# An antibody Fv against a helix-turn-helix protein

The target is a DNA-binding helix-turn-helix protein from Eubacteriales. The site spans several helices and their connecting loops, and mixes charged, polar and aromatic side chains.

Target sequence: MQENFKENLKTLRKENNFSQKDLAEKLNTTVKTISHWETGYSEPSISQIIELCEVFAVNPDELLLKS

Starting Fv: VH: EVQLVESGGGLVQPGGSLRLSCAASGFTFSSSWMNWVRQAPGKGLEWVGEILGKKSGYTTHYAESVKGRFTISRDDSKNSLYLQMNSLKTEDTAVYYCAREPLKTLRPKNPNDYKSPWGQGTTVTVSS VL: DIVMTQTPLSLSVTPGQPASISCKSSQSLATDDDVILLNWVLQKPGQSPQRLIYELSNRDSGVPDRFSGSGSGTDFTLKISRVEAEDVGVYYCMQDYGATTFGQGTKLEIK

Structure prediction before any mutation:
């Protein structure tokens, strides 16, 4: 699950042509936060997962599950 | 107006326990990531750990030197941060600071939410 | 853990003169999009620490523009263009790329 999330997040961000800064601004957070998610140092909360799904216009399975 | 005040320090024997508190005011506490940082006498700063905000699920991380012995918690209804220290060692002797990592937004509602305050510290002495 | 190494550990500067403090990390602090998670913290005598610089080069609110941060890869520098008496204290570099770690500190004094 955690390995899928960090890889899926990075893939979705790049497919949408978002820098980590762009994504941080959309989520009202920091580049540090996005970087920590993409390296696996931290995980988002359920509420942040919902926000990510809205930003990328995807269902949770595209973010959380093996693709 | 922005304030962090640590309390609960004191003298304790090795193997003992102590609970530190940090009272916060003047900024949006529930969204803030909070840190504990310590400074041994005559030494530099050492990060102890962090607790993330409500939106981030209150996730905690700890320095290896304190993992399994220290626990960070918070009570957003009281604007308070806590550090529970168990199995204390002489090398835990330090001034303990709480510090806020600011919420970085384009348009924060509270101008104090840009600020990165540290408290004045509370002294913990672990000695026989 | 990421090791942060500062040089010099002590620095004496004549008022009005520039000062430069170096910090080296044991690994890159750059995110995938080349944002560098390197910060500078000052602890003035008898005071709590305060952050000066975040994400390599951004000054915190209220920090004078005589303070500037720069660097690349694993080598970072804090510069003070003209040192004033209020600048005395201990300067720490600090990374939050992973679990936060600090450099040993550089004590700045006025001679």
């Amino acid at each position: 699950m955690q390995e899928n999330f960090k890889e899926n997040l990075k893939t979705l961000r790049k497919e949408n042509n978002f820098s980590q800064k762009d994504l941080a601004e959309k989520l009202n957070t920091t580049v540090k936060t996005i970087s920590h998610w993409e390296t696996g140092y931290s995980e988002p909360s359920i509420s942040q997962i919902i926000e990510l799904c809205e930003v990328f216009a995807v269902n949770p399975d595209e973010l959380l599950l093996k693709s | 107006e922005v304030q962090l005040v640590e309390s609960g320090g004191g003298l304790v024997q090795p193997g003992g326990s102590l609970r530190l508190s940090c009272a916060a005011s003047g900024f949006t506490f529930s969204s803030s990531w909070m840190n504990w940082v310590r400074q041994a006498p005559g030494k530099g700063l050492e990060w102890v750990g962090e607790i993330l905000g409500k939106k981030s699920g209150y996730t905690t991380h700890y320095a290896e030197s304190v993992k399994g012995r220290f626990t960070i918690s918070r009570d957003d209804s009281k604007n308070s941060l806590y550090l529970q220290m168990n199995s204390l060692k002489t090398e835990d002797t330090a001034v303990y600071y709480c510090a806020r990592e600011p919420l970085k937004t384009l348009r924060p509602k509270n101008p104090n939410d840009y600020k990165s305050p540290w408290g004045q510290g509370t002294t913990v002495t672990v000695s026989s | 853990d990421i090791v942060m190494t500062q040089t010099p550990l002590s620095l004496s500067v004549t008022p009005g003169q520039p000062a430069s403090i170096s910090c080296k990390s044991s690994q890159s602090l750059a995110t995938d999009d080349d944002v560098i998670l390197l910060n500078w913290v000052l602890q003035k005598p008898g005071q709590s620490p305060q952050r000066l610089i975040y994400e390599l080069s951004n000054r915190d609110s209220g920090v004078p523009d005589r303070f500037s941060g720069s660097g690349s890869g694993t080598d970072f520098t804090l510069k003070i263009s003209r040192v004033e008496a209020e600048d005395v204290g201990v300067y720490y570099c600090m990374q939050d790329y992973g679990a936060t770690t600090f450099g040993q500190g550089t004590k700045l004094e006025i001679k």

Binder residues are marked VH or VL and numbered sequentially along each chain. All structures and binding effects described here are computed rather than measured.

In the starting model, VL CDR1 faces target Lys10, Arg13, Lys14 and Gln20. Both antibody chains surround target Lys32. VL CDR3 runs past target His36 and Tyr41, while VH CDR2 reaches target Ser45 and Gln48.

## VH CDR2 and the VL loops

Candidate 1, VH p.Ser56Gln / VL p.Leu37Tyr, appears to compromise predicted binding. Originally, VH Ser56 hydrogen-bonds to target Gln48 and VL Leu37 rests against target Lys32. Both replacements are larger and may crowd these partners, but no reliable pose emerges and neither change is isolated.

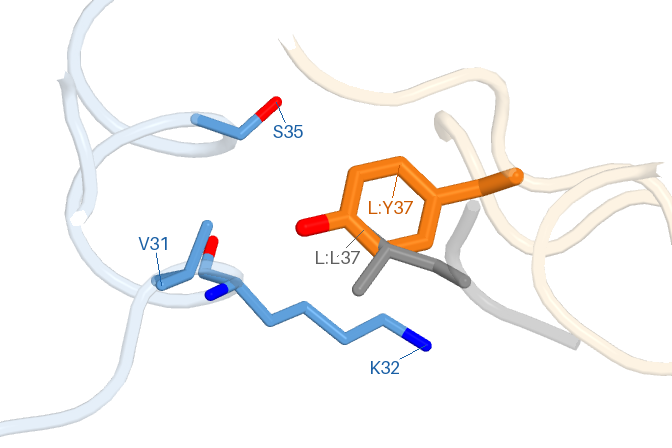
VL p.Leu37Tyr near target Val31, Lys32 and Ser35, with the old side chain gray, the new one orange and target residues blue. The close-ups each come from a single predicted structure, whose polar contacts are dashed; the discussion ignores those that don't recur across predictions.

When VH p.Ser56Leu enters the starting design as candidate 2, predicted affinity falls. Leucine cannot reproduce serine's hydrogen bond to target Gln48, a plausible cost, although the new pose is uncertain.

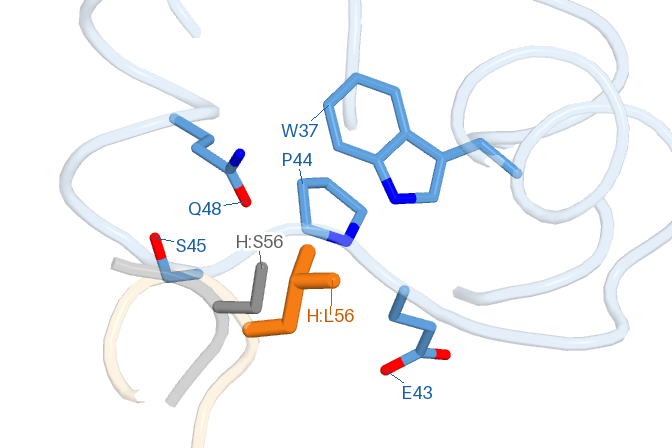
VH p.Ser56Leu near target Trp37, Ser45 and Gln48.

Against the running best, candidate 3, VL p.Asp32Pro / VL p.Glu55Ile, likely loses on computed binding. VL Asp32 forms salt bridges with target Lys10, Arg13 and Lys14, whereas VL Glu55, in CDR2, only grazes target Val31. Proline removes the charge and restricts the backbone, but the paired changes and an unresolved pose leave the cause open.

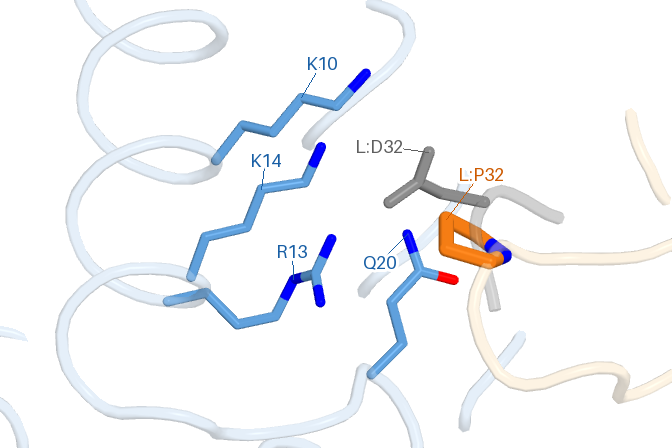
VL p.Asp32Pro near target Lys10, Arg13 and Lys14.

Candidate 4, VL p.Asp96Tyr, is expected to make a looser binder. The CDR3 aspartate pairs with target Lys32, and its backbone hydrogen-bonds to target His36. Tyrosine is neutral and may be too bulky here, though the variant cannot be placed with confidence.

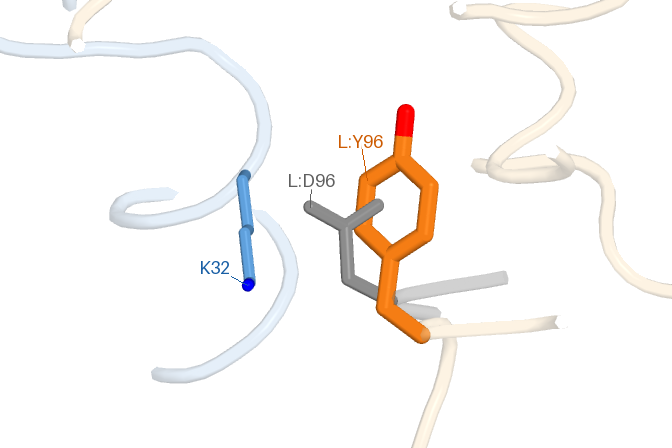
VL p.Asp96Tyr near target Lys32.

Introducing VL p.Asp33Ile, in candidate 5, decreases predicted affinity. This CDR1 aspartate pairs with target Arg13, lies against Ser19 and Gln20, and hydrogen-bonds to the Gln20 backbone. No dependable pose results, but a hydrocarbon side chain cannot supply those polar interactions.

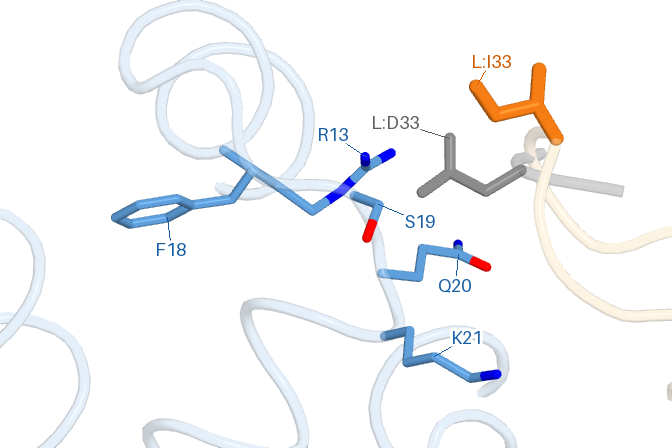
VL p.Asp33Ile near target Arg13, Ser19 and Gln20.

Candidate 6, VL p.Leu37Val, appears to weaken modelled binding. Valine is shorter than leucine and may fail to reach target Lys32, an inference that the uncertain pose cannot confirm.

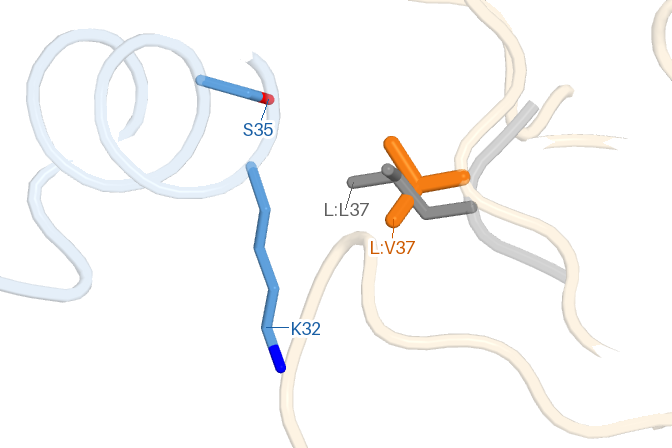
VL p.Leu37Val near target Lys32 and Ser35.

With VL p.Asp33His in place, in candidate 7, predicted affinity drops. Histidine is polar but offers target Arg13 no negative charge, so polarity alone seems insufficient. The pose is again unresolved, and the starting design remains the running best.

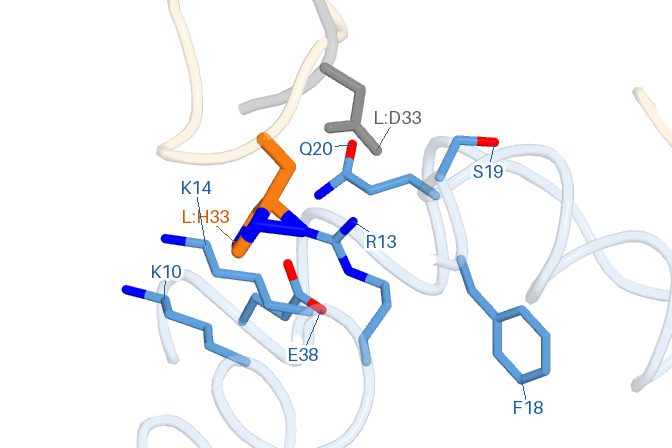
VL p.Asp33His near target Arg13, Ser19 and Gln20.

## Around target His36 and Gln20

Against the running best, candidate 8, VL p.Tyr97Thr, likely wins on predicted binding and is carried forward. The backbone hydrogen bond to target His36 survives, while nearby VL Ala99 trades packing against target Tyr41 for a backbone hydrogen bond to it. CDR3 may settle differently, but the changed residue's own contacts do not explain the gain.

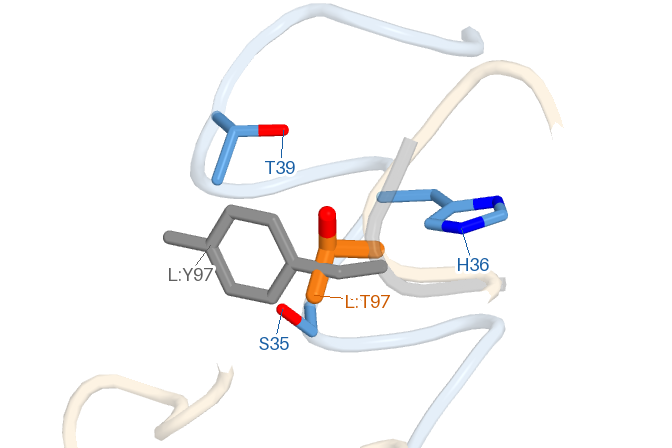
VL p.Tyr97Thr near target Ser35, His36 and Thr39.

Candidate 9, VL p.Thr31Asp, is predicted to bind neither much tighter nor much looser, and is not kept. Threonine's hydrogen bond to target Gln20 and contact with Ser35 give way to a salt bridge with target Lys10. VL Asp34 gains bridges to target Lys10 and Arg13 as VL Asp32 loses those to Arg13 and Lys14. The added charge seems mainly to redistribute the pairings.

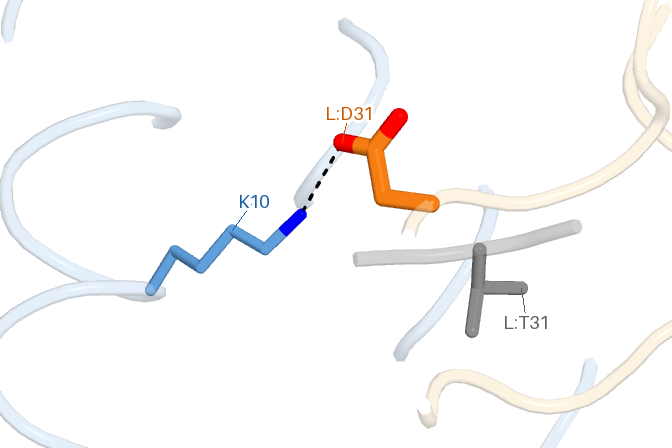
VL p.Thr31Asp near target Lys10, with the old binder laid onto the new pose.

Introducing VH p.Glu101Asp / VL p.Gly98Arg, in candidate 10, lowers computed affinity. The shorter VH CDR3 acid keeps its salt bridge to target Lys32 but stops packing against it. The arginine lies against target Tyr41, which glycine scarcely reaches, while VL Thr31 loses target Gln20 and Ser35. The losses may outweigh the gains, though neither change is tested alone.

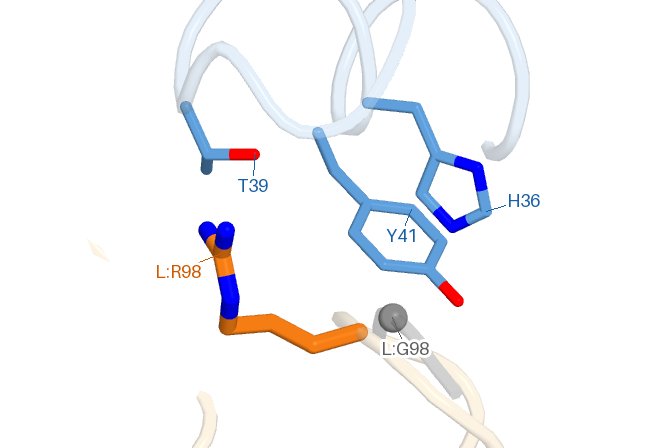
VL p.Gly98Arg near target His36, Thr39 and Tyr41.

## From target Gln48 to the basic patch

Candidate 11, VH p.Ser56Asp, appears to boost predicted binding greatly and becomes the running best. In the preceding best, the serine only brushes target Ser45 and Gln48. Aspartate restores the hydrogen bond to Gln48, and neighbouring VH Lys55 gains one to the backbone of target Leu27. A compact carboxylate probably makes a firmer acceptor for the glutamine amide than a hydroxyl does.

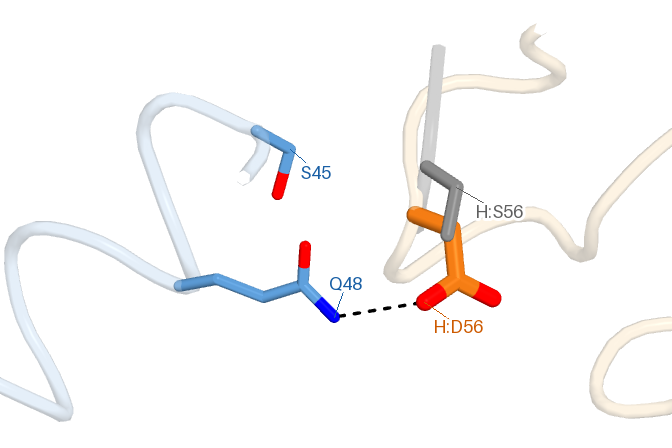
VH p.Ser56Asp near target Ser45 and Gln48.

When VH p.Thr105Gln / VL p.Leu37Gln goes into the binder as candidate 12, predicted affinity falls sharply. VH residue 105, in CDR3, loses target Asn28 and finds no stable partner. VL Gln37 still touches target Lys32, but its amide may suit the lysine's hydrocarbon stem less well than leucine does. VL Thr31 also loses target Gln20 and Ser35. The two changes cannot be separated.

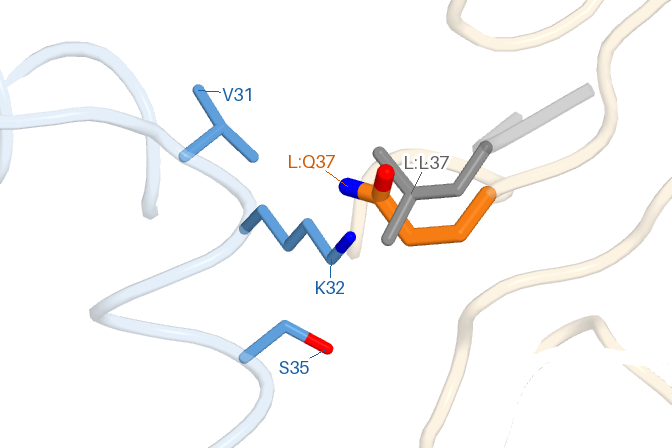
VL p.Leu37Gln near target Val31, Lys32 and Ser35.

Against the running best, candidate 13, VL p.Asp33Tyr, likely loses heavily on modelled binding. Aspartate here hydrogen-bonds to the backbone of target Gln20 and Lys21. Tyrosine instead lies against target Gln20, Glu38 and Thr39, and VL Asp32 loses its bridge to target Arg13. Together with the isoleucine and histidine results, this suggests a need for a small, charged acceptor beside the target backbone.

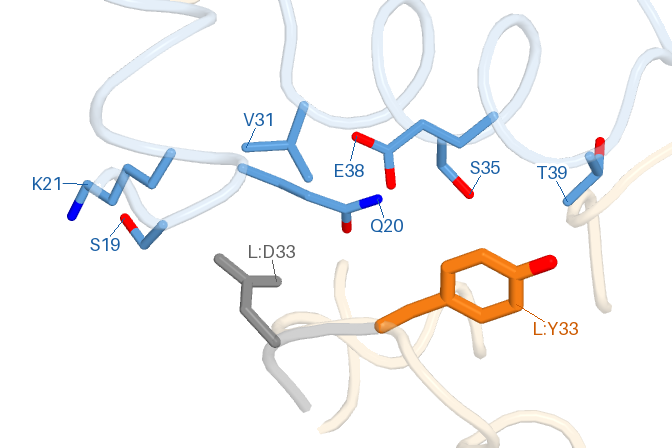
VL p.Asp33Tyr near target Gln20, Lys21, Glu38 and Thr39.

## The CDR3 and CDR2 loops

Candidate 14, VH p.Lys104Thr / VL p.Thr100Pro, is expected to make a tighter binder and is carried forward. VH residue 104 only skims target Thr29 and Thr30 before and after, and VL residue 100 has no lasting target contact. VL Ala99 regains packing against target Tyr41, while VH Lys55 loses its bridge to target Glu51 and VH Thr105 leaves target Asn28. These contacts do not explain the gain. Proline might steady its loop, or removing a positive charge might suit the lysine-rich site.

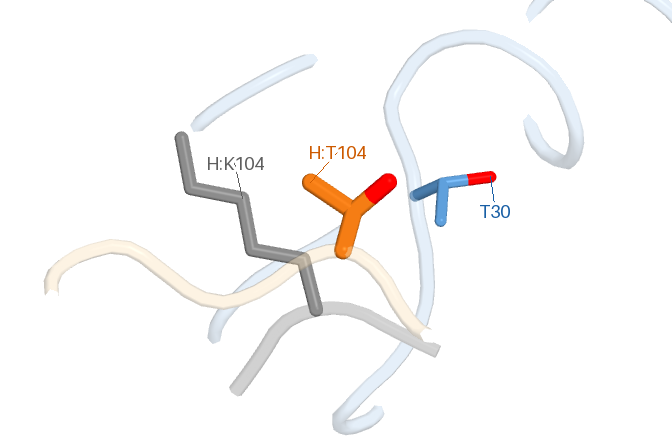
VH p.Lys104Thr near target Thr30.

Introducing VL p.Asp96Thr, in candidate 15, decreases predicted affinity. Threonine keeps the backbone hydrogen bond to target His36 but gives up both the salt bridge and the packing with target Lys32. VL Thr31 also loses target Gln20 and Ser35, and salt bridges gained elsewhere apparently do not compensate.

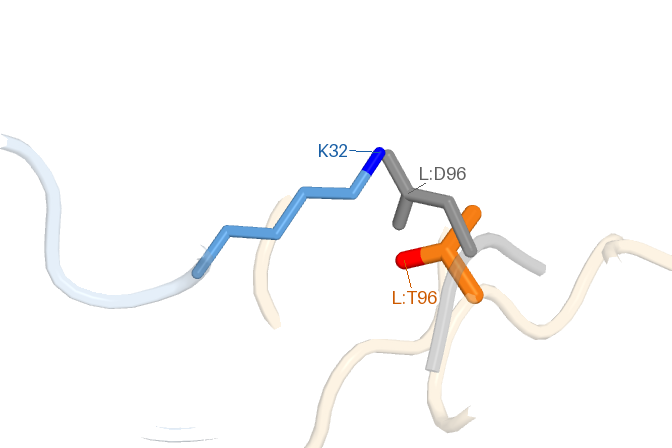
VL p.Asp96Thr near target Lys32.

Candidate 16, VH p.Asp56Lys / VL p.Glu55Val, appears to compromise computed binding severely. A long cation replaces the acceptor for target Gln48, and valine replaces an acid that hardly meets target Val31. Candidate 11 makes the lysine a reasonable suspect, but it is not isolated and no trustworthy pose emerges.

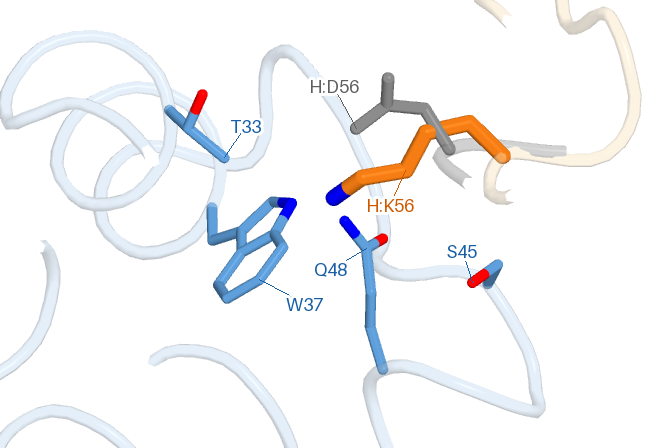
VH p.Asp56Lys near target Trp37, Ser45 and Gln48, with the variant laid onto the earlier design's pose.

With VL p.Asp96Thr / VL p.Thr97Phe in the binder, in candidate 17, predicted affinity rises, and both changes are kept. VL Thr96 again forgoes target Lys32, and both positions retain their backbone hydrogen bonds to target His36. The phenyl ring now rests on target Thr39. VH His61 gains contact with target Ser42, VL Thr31 with target Val31 and VL Asp32 with target Gln20, although VL Asp33 loses its bridge to target Arg13.

Only the phenylalanine distinguishes this design from candidate 15, so it accounts for the difference, possibly through its new packing. The benefit may depend on context, since beside VL Asp96 threonine outperforms the similarly aromatic tyrosine.

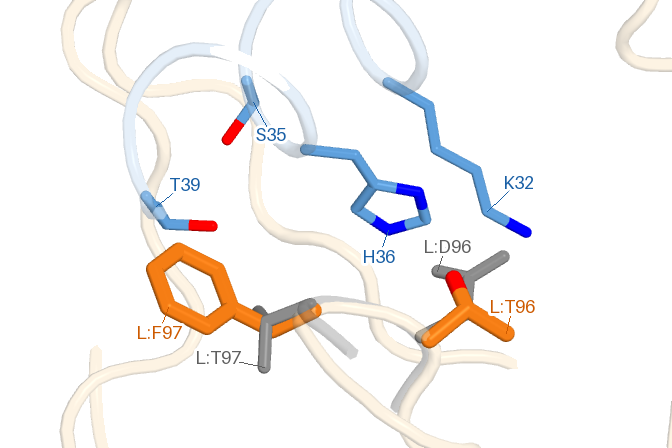
VL p.Asp96Thr / VL p.Thr97Phe near target Lys32, His36 and Thr39.

## The whole interface

Candidate 17 is the best design overall, with a confidently modelled interface and far better predicted binding than the start. It carries VH p.Ser56Asp / VH p.Lys104Thr / VL p.Asp96Thr / VL p.Tyr97Phe / VL p.Thr100Pro.

Final Fv: VH: EVQLVESGGGLVQPGGSLRLSCAASGFTFSSSWMNWVRQAPGKGLEWVGEILGKKDGYTTHYAESVKGRFTISRDDSKNSLYLQMNSLKTEDTAVYYCAREPLTTLRPKNPNDYKSPWGQGTTVTVSS VL: DIVMTQTPLSLSVTPGQPASISCKSSQSLATDDDVILLNWVLQKPGQSPQRLIYELSNRDSGVPDRFSGSGSGTDFTLKISRVEAEDVGVYYCMQTFGAPTFGQGTKLEIK

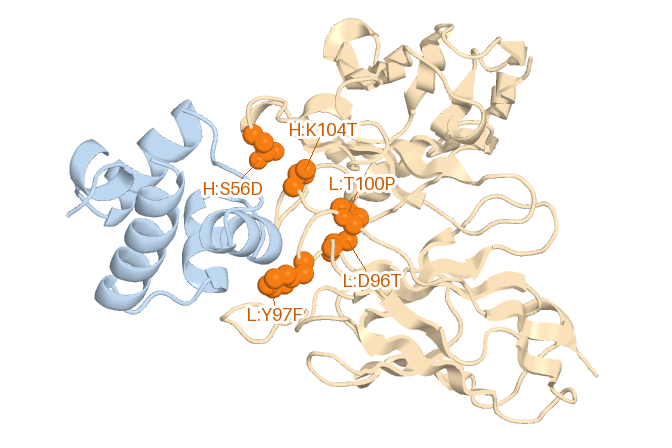
The final complex, with the target pale blue, the binder pale orange and side chains that differ from the start as orange spheres.

The predictions favor short acids on both flanks of the site: VH Asp56 at target Gln48, VL Asp33 at the backbone of target Gln20 and Lys21, and probably VL Asp32 at the basic patch. Between them, target Lys32 is held by the charge of VH Glu101 and the nonpolar surfaces of VH Trp33 and VL Leu37. VL CDR3 meets target His36 through its backbone and does best with Phe97 against target Thr39.

They disfavor hydrophobic or aromatic replacements for VL Asp33, leucine and probably lysine at VH 56, and shortening VL Leu37. Giving up VL Asp96 succeeds only alongside VL Phe97. The hydrogen bond from VL Thr31 to target Gln20 also seems worth preserving, since several candidates with weaker predicted binding lose it through changes made elsewhere.